Substitutions in a minibinder against a Bacteroidota protein

The target was a nucleotide modification associated domain-containing protein from Bacteroidota.

Target sequence: MKDYGCAWRILRPASLTDQIFIKAQRIRTLQKLETKKVDEDEVSEFIGIVNYSTMALIQLELGAADQPDMSSNEVMAQYNKHALAAKSLMELKNHDYGEAWRDMRVSSLTDLILQKLLRVKQIENNQGKTIVSEGIEANFQDMINYALFALIHLKNQSQP

Starting binder sequence: NRKGLTPKERNDLLGRLLGEALEDVAKSHAKKAKEEKDKDKKFEYKINAVFAKAMFKIAKLADN

The predicted pose of the binder on its target:
């Protein structure tokens, strides 16, 4: 159990970006199938996007480690810090722009996540191997929030 | 936007909706982890359950 929480600490942020991209592409594939089993698989991919985006924020702040270097308590503290920051951004935007997310389709939220990933990839490519968090942090926070909105919608769709 | 809700009320509603969704995710993935035989998938379900529960707790915090 202890090692499960920090093996990702060796990953560069770009590796996490690519893993999130794979999850988003899988979601689009699942959306073409349009069955109730697909909803459960979509939920798994969206929570994966939340988690991997939060890990990416940790890696942007702390840098990639040479070896796993965190206890479970340290991982959870870091996760909670970045989850809270993403929530605060969500609440600020919900305050300023209302609840526009309520009218957005899950497919549209997925496309916005892909758009953010392409933007992050562009920034990563332009900066070479040194990644500056400015400009990238907000993109990961937006992806977390879009995935969370999608999870709300998927719960509503799962009604009997 | 939604008529009649203050910014605080909108954020409180969002927190409740997120909490309900994330609680379901945490429960379903904990159950999937117990049933899954493949070690890699079982581990992923466990991680998703743990972090969904963490995000659930964050979503339920009193708004700022």
């Amino acid at each position: 159990m202890k090692d499960y929480g920090c093996a990702w600490r060796i990953l560069r942020p770009a590796s996490l970006t690519d893993q999130i991209f794979i999850k988003a592409q899988r979601i689009r594939t699942l959306q073409k199938l349009e069955t109730k089993k697909v909803d459960e698989d979509e939920v798994s991919e969206f929570i994966g996007i939340v988690n991997y985006s939060t890990m990416a924020l940790i890696q942007l702040e702390l840098g990639a480690a040479d070896q796993p270097d965190m206890s479970s308590n340290e991982v959870m503290a870091q996760y909670n810090k970045h989850a809270l920051a993403a929530k605060s951004l969500m609440e600020l935007k919900n305050h300023d722009y209302g609840e526009a997310w309520r009218d957005m389709r899950v497919s549209s939220l997925t496309d916005l996540i892909l758009q953010k990933l392409l933007r992050v990839k562009q920034i990563e490519n332009n900066q070479g191997k040194t990644i500056v968090s400015e400009g990238i942090e907000a993109n990961f926070q937006d992806m977390i929030n879009y995935a969370l909105f999608a999870l709300i919608h998927l719960k509503n769709q799962s009604q009997p | 936007n939604r008529k009649g809700l203050t910014p605080k009320e909108r954020n409180d509603l969002l927190g409740r909706l997120l909490g309900e969704a994330l609680e379901d995710v945490a429960k379903s993935h904990a159950k999937k982890a117990k049933e899954e035989k493949d070690k890699d998938k079982k581990f992923e379900y466990k991680i998703n359950a743990v972090f969904a529960k963490a995000m659930f707790k964050i979503a339920k915090l009193a708004d700022n």

However plausible, the structures and binding effects given here are predictions, not measurements.

The first mutant changed binder phenylalanine 43 to alanine, and its predicted binding was comparable to that of the starting design, which remained the reference. Phe43, in the binder's second helix, had rested against target Tyr4, whereas alanine made no lasting contact. That aromatic pairing appeared dispensable.

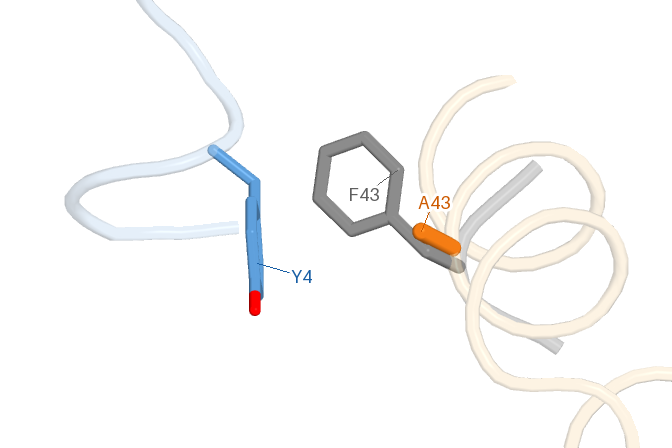
Phenylalanine 43 to alanine beside target Tyr4, with the old side chain gray, the new one orange and the target blue. In every panel, a dashed line is a polar contact in that particular model; some don't hold up in repeat predictions, and the text doesn't count them.

Changing asparagine 11 to tyrosine was very harmful to predicted binding. In the binder's first helix, Asn11 had touched target Glu91 and hydrogen-bonded to target Asn94. The mutant could not be placed reliably on the target, perhaps because a bulky ring is a poor substitute for a compact amide.

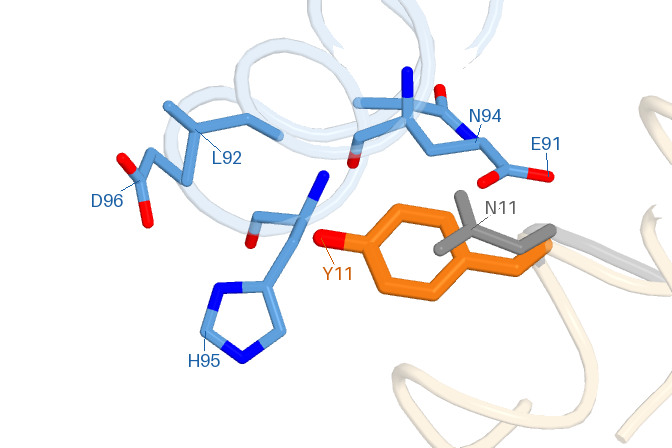
Asparagine 11 to tyrosine, overlaid on the reference pose near target Glu91, Asn94 and His95.

Under leucine 18 to isoleucine together with phenylalanine 43 to alanine, modelled affinity moved upward, and this mutant became the reference. Ile18 met the same nonpolar target residues as leucine had: Met90, Leu148 and Ile152. Among shifts elsewhere, binder Ala21 reached target Leu151 and binder Arg2 formed a salt bridge with target Glu99, while binder Arg10 lost its hydrogen bond to the target His95 backbone. Since Ala43 alone had been neutral, the gain probably depended on Ile18, whose different branching may fit this patch better.

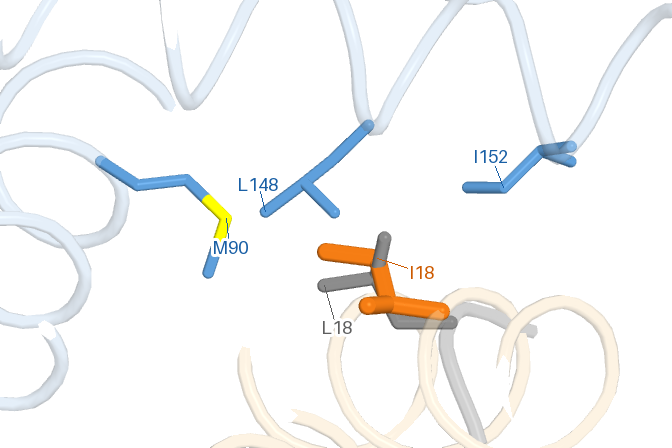
Leucine 18 to isoleucine among target Met90, Leu148 and Ile152.

For the mutant combining asparagine 11 to threonine with alanine 54 to serine, computed affinity declined. Thr11 still touched target Glu91 but lacked the reference's hydrogen bonds to that residue's backbone and to target Asn94. Ser54 stayed against target Tyr79 and added a hydrogen bond to target Asn80. The losses at position 11 seemed the likelier cause, although neither substitution was tried alone.

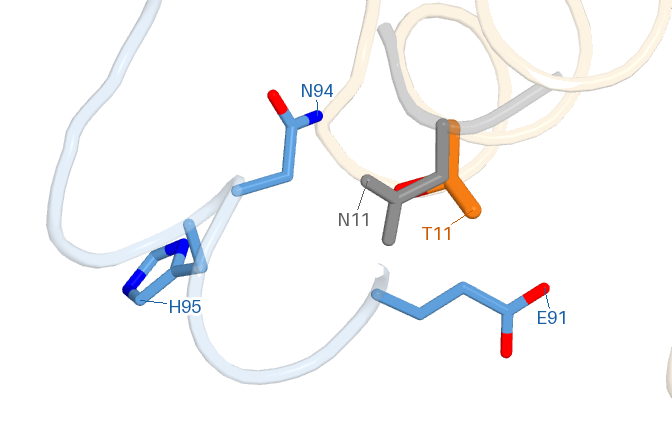
Asparagine 11 to threonine near target Glu91, Asn94 and His95.

With isoleucine 58 to proline, predicted binding stayed about level. Late in the second helix, Ile58 had contacted target Asn80, Ala83, Leu84 and Lys87, while proline only grazed Asn80. Proline usually disturbs helices, but may have cost little so near the end of this one. New contacts, including binder Met55 with target Val50, may also have compensated.

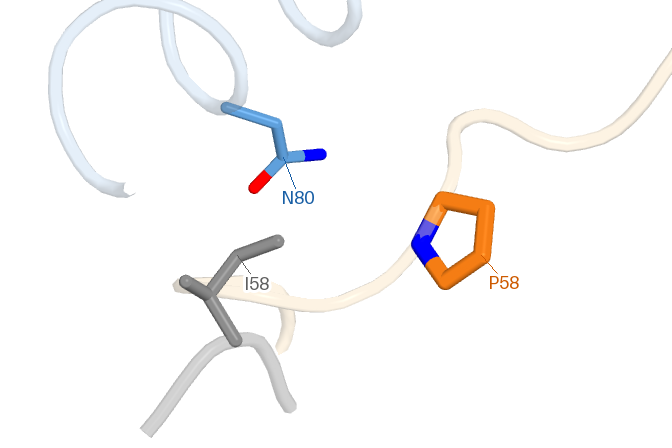
Isoleucine 58 to proline beside target Asn80, with the old binder overlaid on the new pose.

When alanine 54 was changed to isoleucine, expected binding was comparable. The larger side chain kept target Tyr79 and reached target Met76, but binder Phe51 lost its own contact with Met76. This looked like a trade between neighbors with no net benefit.

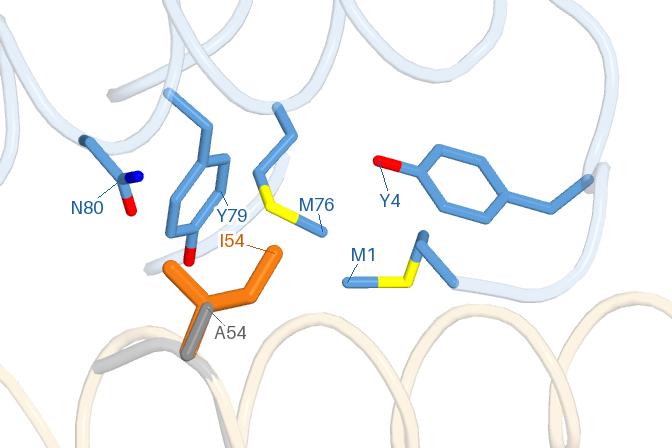
Alanine 54 to isoleucine near target Met76, Tyr79 and Asn80.

Changing alanine 52 to tyrosine was severely harmful to modelled binding. Ala52 had sat against target Ile47, and no dependable bound arrangement emerged for the mutant. The second helix probably lay close enough to the target here to admit a methyl group but exclude a ring.

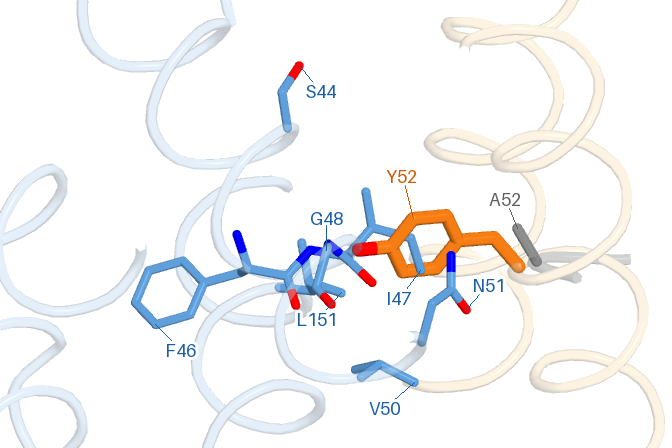
Alanine 52 to tyrosine, overlaid on the reference pose near target Ile47, Val50 and Asn51.

Under leucine 14 to tyrosine, predicted affinity moved sharply downward. Leu14 had nestled among target Met90, Asn94, Trp101 and Phe149. Tyrosine exchanged Asn94 for target Ile152, while binder Asn11, Leu17 and Ile18 lost interactions with target Glu91, Trp101 and Met90, respectively. The larger, more polar side chain seemed to unsettle its neighbors in this mostly hydrophobic site.

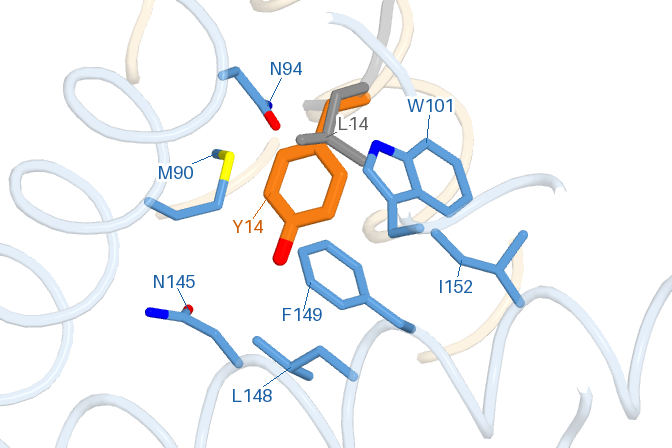
Leucine 14 to tyrosine among target Met90, Asn94, Trp101, Phe149 and Ile152.

For the mutant pairing arginine 10 to lysine with asparagine 11 to glutamine, computed affinity declined. Lys10 lay against target Glu99, as arginine had. Gln11 kept the hydrogen bond to the target Glu91 backbone but lost the one to target Asn94, suggesting that its extra methylene carried the amide out of position.

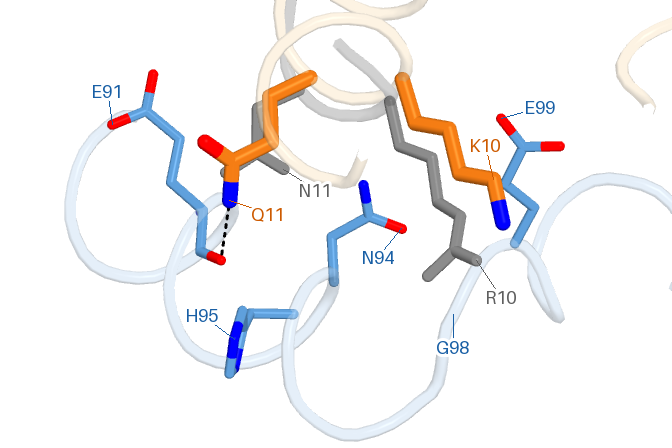
Arginine 10 to lysine and asparagine 11 to glutamine near target Glu91, Asn94 and Glu99.

With proline 7 to arginine, predicted binding stayed put. Both residues touched target His95 from the start of the first helix. Binder Asn11 lost its hydrogen bond to the target Glu91 backbone, hinting that this bond mattered less than the one to target Asn94.

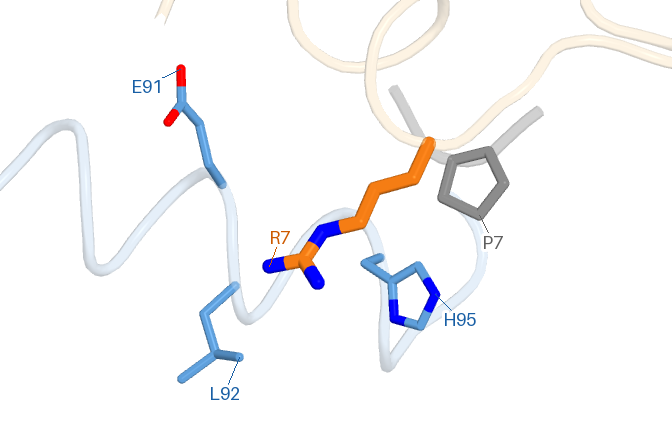
Proline 7 to arginine near target Glu91, Leu92 and His95.

When arginine 10 to lysine was combined with glutamate 20 to threonine, expected binding was comparable. Lys10 again met target Glu99, and Thr20 settled against target Lys155, which glutamate had only brushed. The tolerance of Lys10 here pointed to Gln11 as the probable liability in the earlier pair.

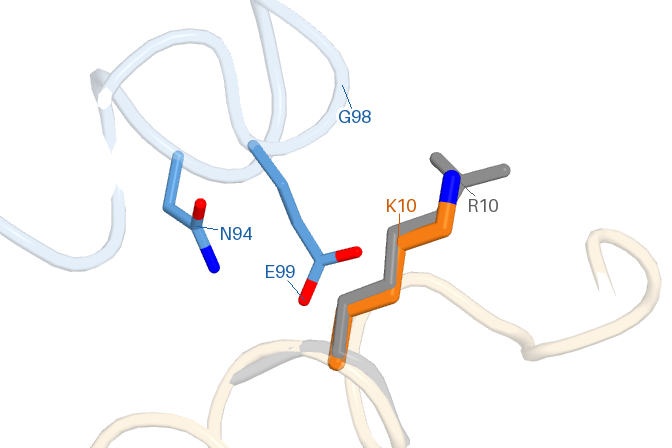
Arginine 10 to lysine near target Asn94, Gly98 and Glu99.

Together, leucine 14 to phenylalanine and isoleucine 18 to leucine were very harmful to predicted binding. These positions had covered a hydrophobic target surface including Met90, Trp101, Leu148 and Phe149, and the mutant gave no trustworthy complex. Leu18 had been accommodated in the starting design, so the ring at position 14 was the stronger suspect, consistent with the tyrosine result.

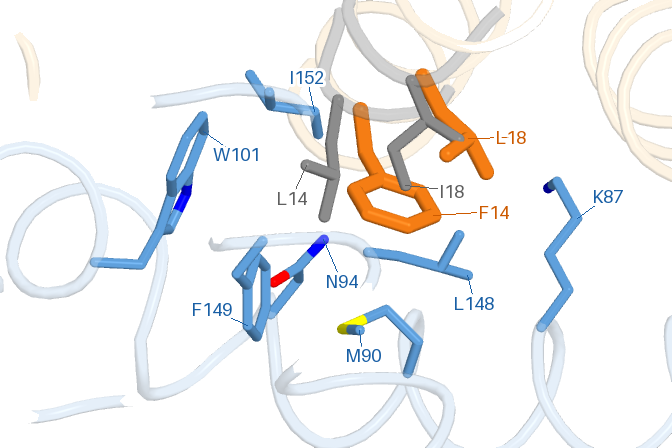
Leucine 14 to phenylalanine and isoleucine 18 to leucine among target Met90, Trp101, Leu148, Phe149 and Ile152.

Under asparagine 11 to tyrosine, now made in the reference carrying Ile18 and Ala43, modelled affinity moved far downward. Tyr11 lay against target Lys87, Met90 and Glu91 and hydrogen-bonded to the Lys87 backbone, but lacked asparagine's hydrogen bonds. Binder Pro7, Leu14 and Ala21 also lost contacts, as though the ring had displaced the first helix.

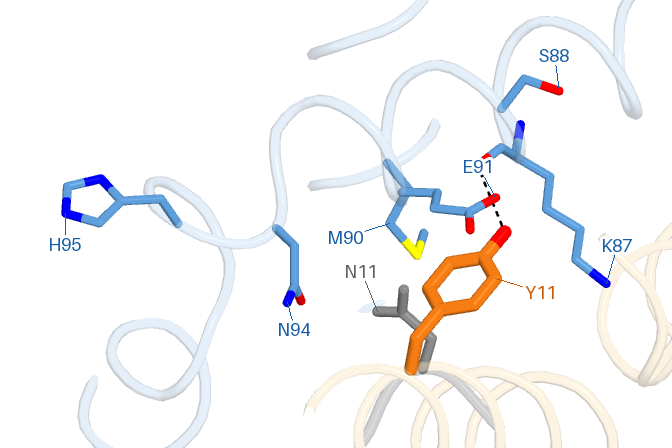
Asparagine 11 to tyrosine near target Lys87, Met90, Glu91 and Asn94.

For the phenylalanine 51 to asparagine mutant, computed affinity declined. From the middle of the second helix, the ring had spanned target Tyr4, Asn51, Val75, Met76 and Tyr79. The new side chain met only the target's Asn51, with a hydrogen bond, while a backbone hydrogen bond to target Tyr79 persisted. The added polar interaction apparently could not replace broad hydrophobic packing.

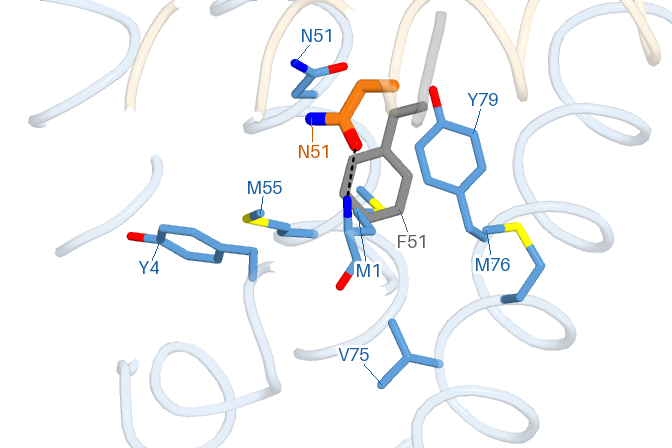
Phenylalanine 51 to asparagine among target Tyr4, Asn51, Val75, Met76 and Tyr79.

With isoleucine 18 to arginine, predicted binding went down steeply, and the binder's placement became uncertain. Ile18 had faced target Met90, Leu148 and Ile152, where burying a long, charged side chain without a counter-charge would probably be costly.

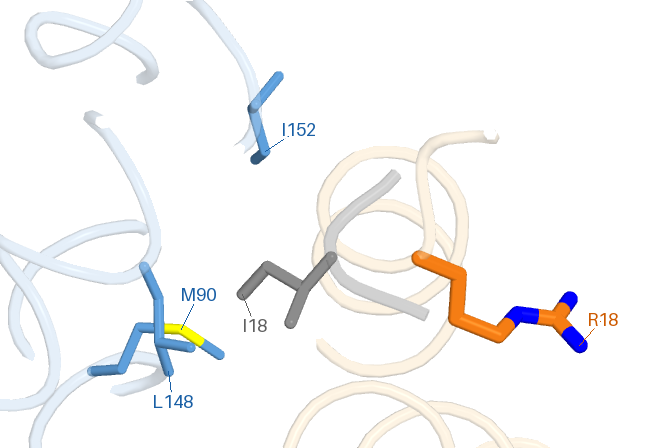
Isoleucine 18 to arginine, overlaid on the reference pose among target Met90, Leu148 and Ile152.

When alanine 59 was changed to phenylalanine, expected binding was better, and Phe59 joined Ile18 and Ala43 in the reference. Ala59 had offered only a backbone hydrogen bond to target Lys87. The ring instead lay against target Lys87, Met90 and Leu148, probably filling spare room beside the patch used by binder Ile18. This seemed to outweigh the contacts lost between binder Ala21 and target Lys155, and between binder Ile58 and target Lys87.

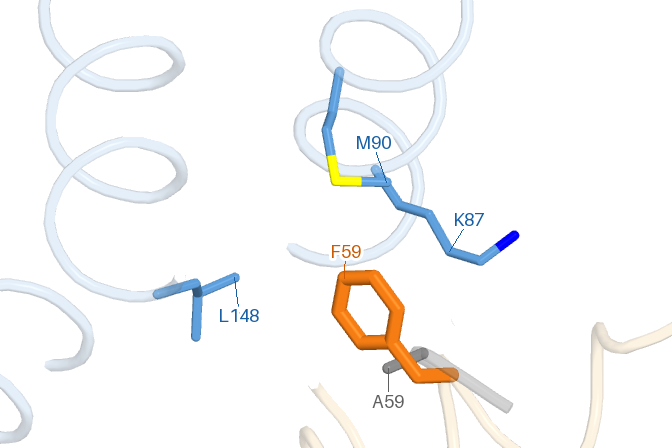
Alanine 59 to phenylalanine near target Lys87, Met90 and Leu148.

Changing alanine 62 to proline was inconsequential for predicted binding. In the loop after the second helix, Ala62 had rested on target Lys87, which proline only skimmed. Binder Ile58 gained a backbone hydrogen bond to Lys87, while binder Ile18 lost contact with target Met90. This peripheral position seemed to contribute little, and the reference kept its alanine.

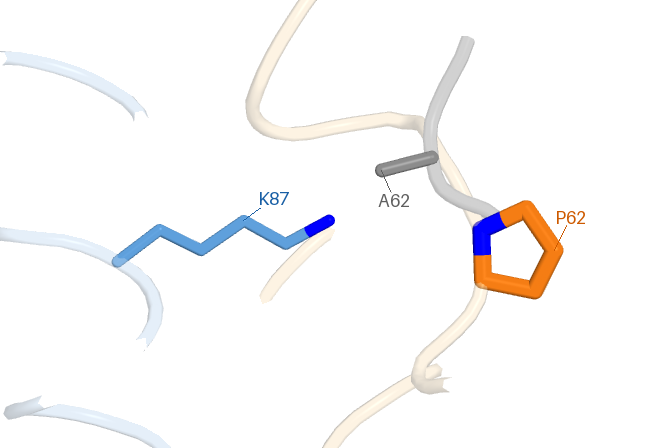
Alanine 62 to proline beside target Lys87, with the old binder overlaid on the new pose.

Under proline 7 to asparagine together with isoleucine 58 to phenylalanine, modelled affinity moved downward. Asn7 stayed against target His95 and added a hydrogen bond to it. Phe58 kept target Leu84 and gained Lys87, but left Asn80 and Ala83. Proline had shed packing at position 58 without penalty, so the contacts did not readily explain this result, and neither substitution could be singled out.

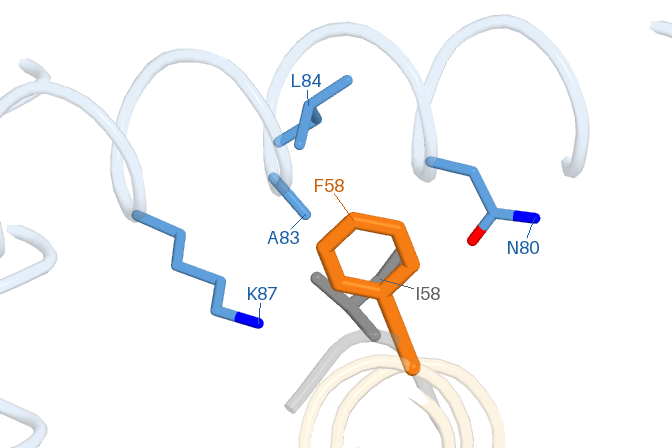
Isoleucine 58 to phenylalanine near target Asn80, Ala83, Leu84 and Lys87.

For the phenylalanine 56 to alanine mutant, computed affinity improved, and it became the reference. Neither side chain made a persistent target contact from this position in the second helix. Elsewhere, binder Leu61 gained a backbone hydrogen bond to target Lys87, while binder Arg2, Leu17 and Ile18 lost packing against target Glu99, Trp101 and Met90, respectively. These shifts did not account for the gain, which may have come indirectly from how the binder's helices sat together.

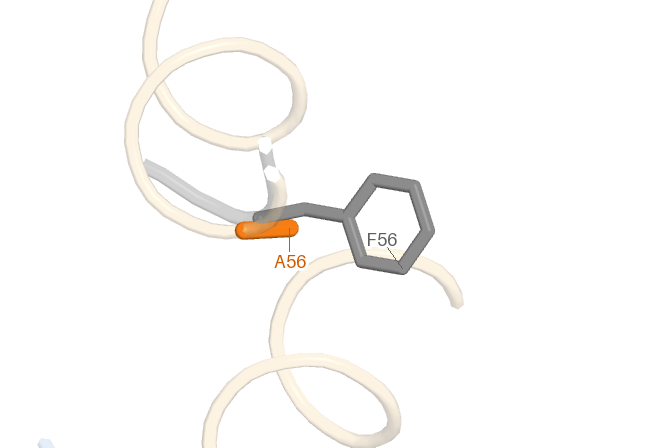
Phenylalanine 56 to alanine, with no target residue close enough to be drawn.

This last mutant was the best overall, with predicted binding far better than that of the starting design. It carried leucine 18 to isoleucine, phenylalanine 43 to alanine, phenylalanine 56 to alanine and alanine 59 to phenylalanine, and its interface was modelled with confidence.

Final binder sequence: NRKGLTPKERNDLLGRLIGEALEDVAKSHAKKAKEEKDKDKKAEYKINAVFAKAMAKIFKLADN

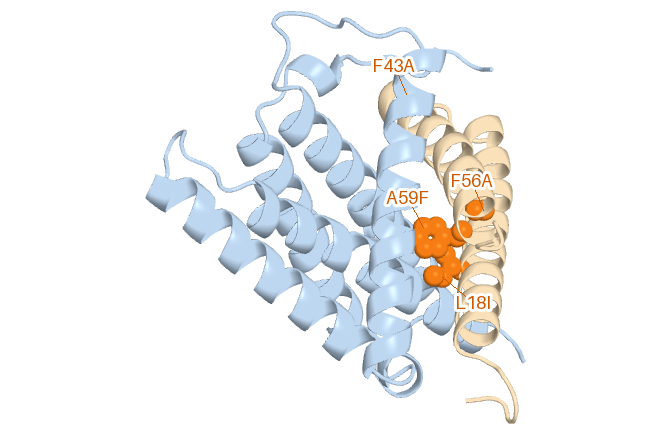
The final complex, with the target pale blue, the binder pale orange and the side chains that differ from the start as orange spheres.

Against this target, the predictions favored two helices presenting closely fitted hydrophobic side chains, with one well-placed amide beside them. On the first helix, they favored asparagine at position 11 to hydrogen-bond with target Asn94, leucine at 14 against target Met90, Trp101 and Phe149, and isoleucine at 18 against target Leu148 and Ile152. On the second, they favored phenylalanine at 51 across target Val75, Met76 and Tyr79, phenylalanine at 59 against target Lys87, Met90 and Leu148, and alanine over an aromatic residue at 52 and 56. Binder positions 7, 10, 20, 43, 54, 58 and 62 each tolerated at least one substitution. The predictions weighed most heavily against mutants with a ring at 11, 14 or 52 or arginine at 18, and less severely against those with threonine or glutamine at 11 or a small polar side chain at 51.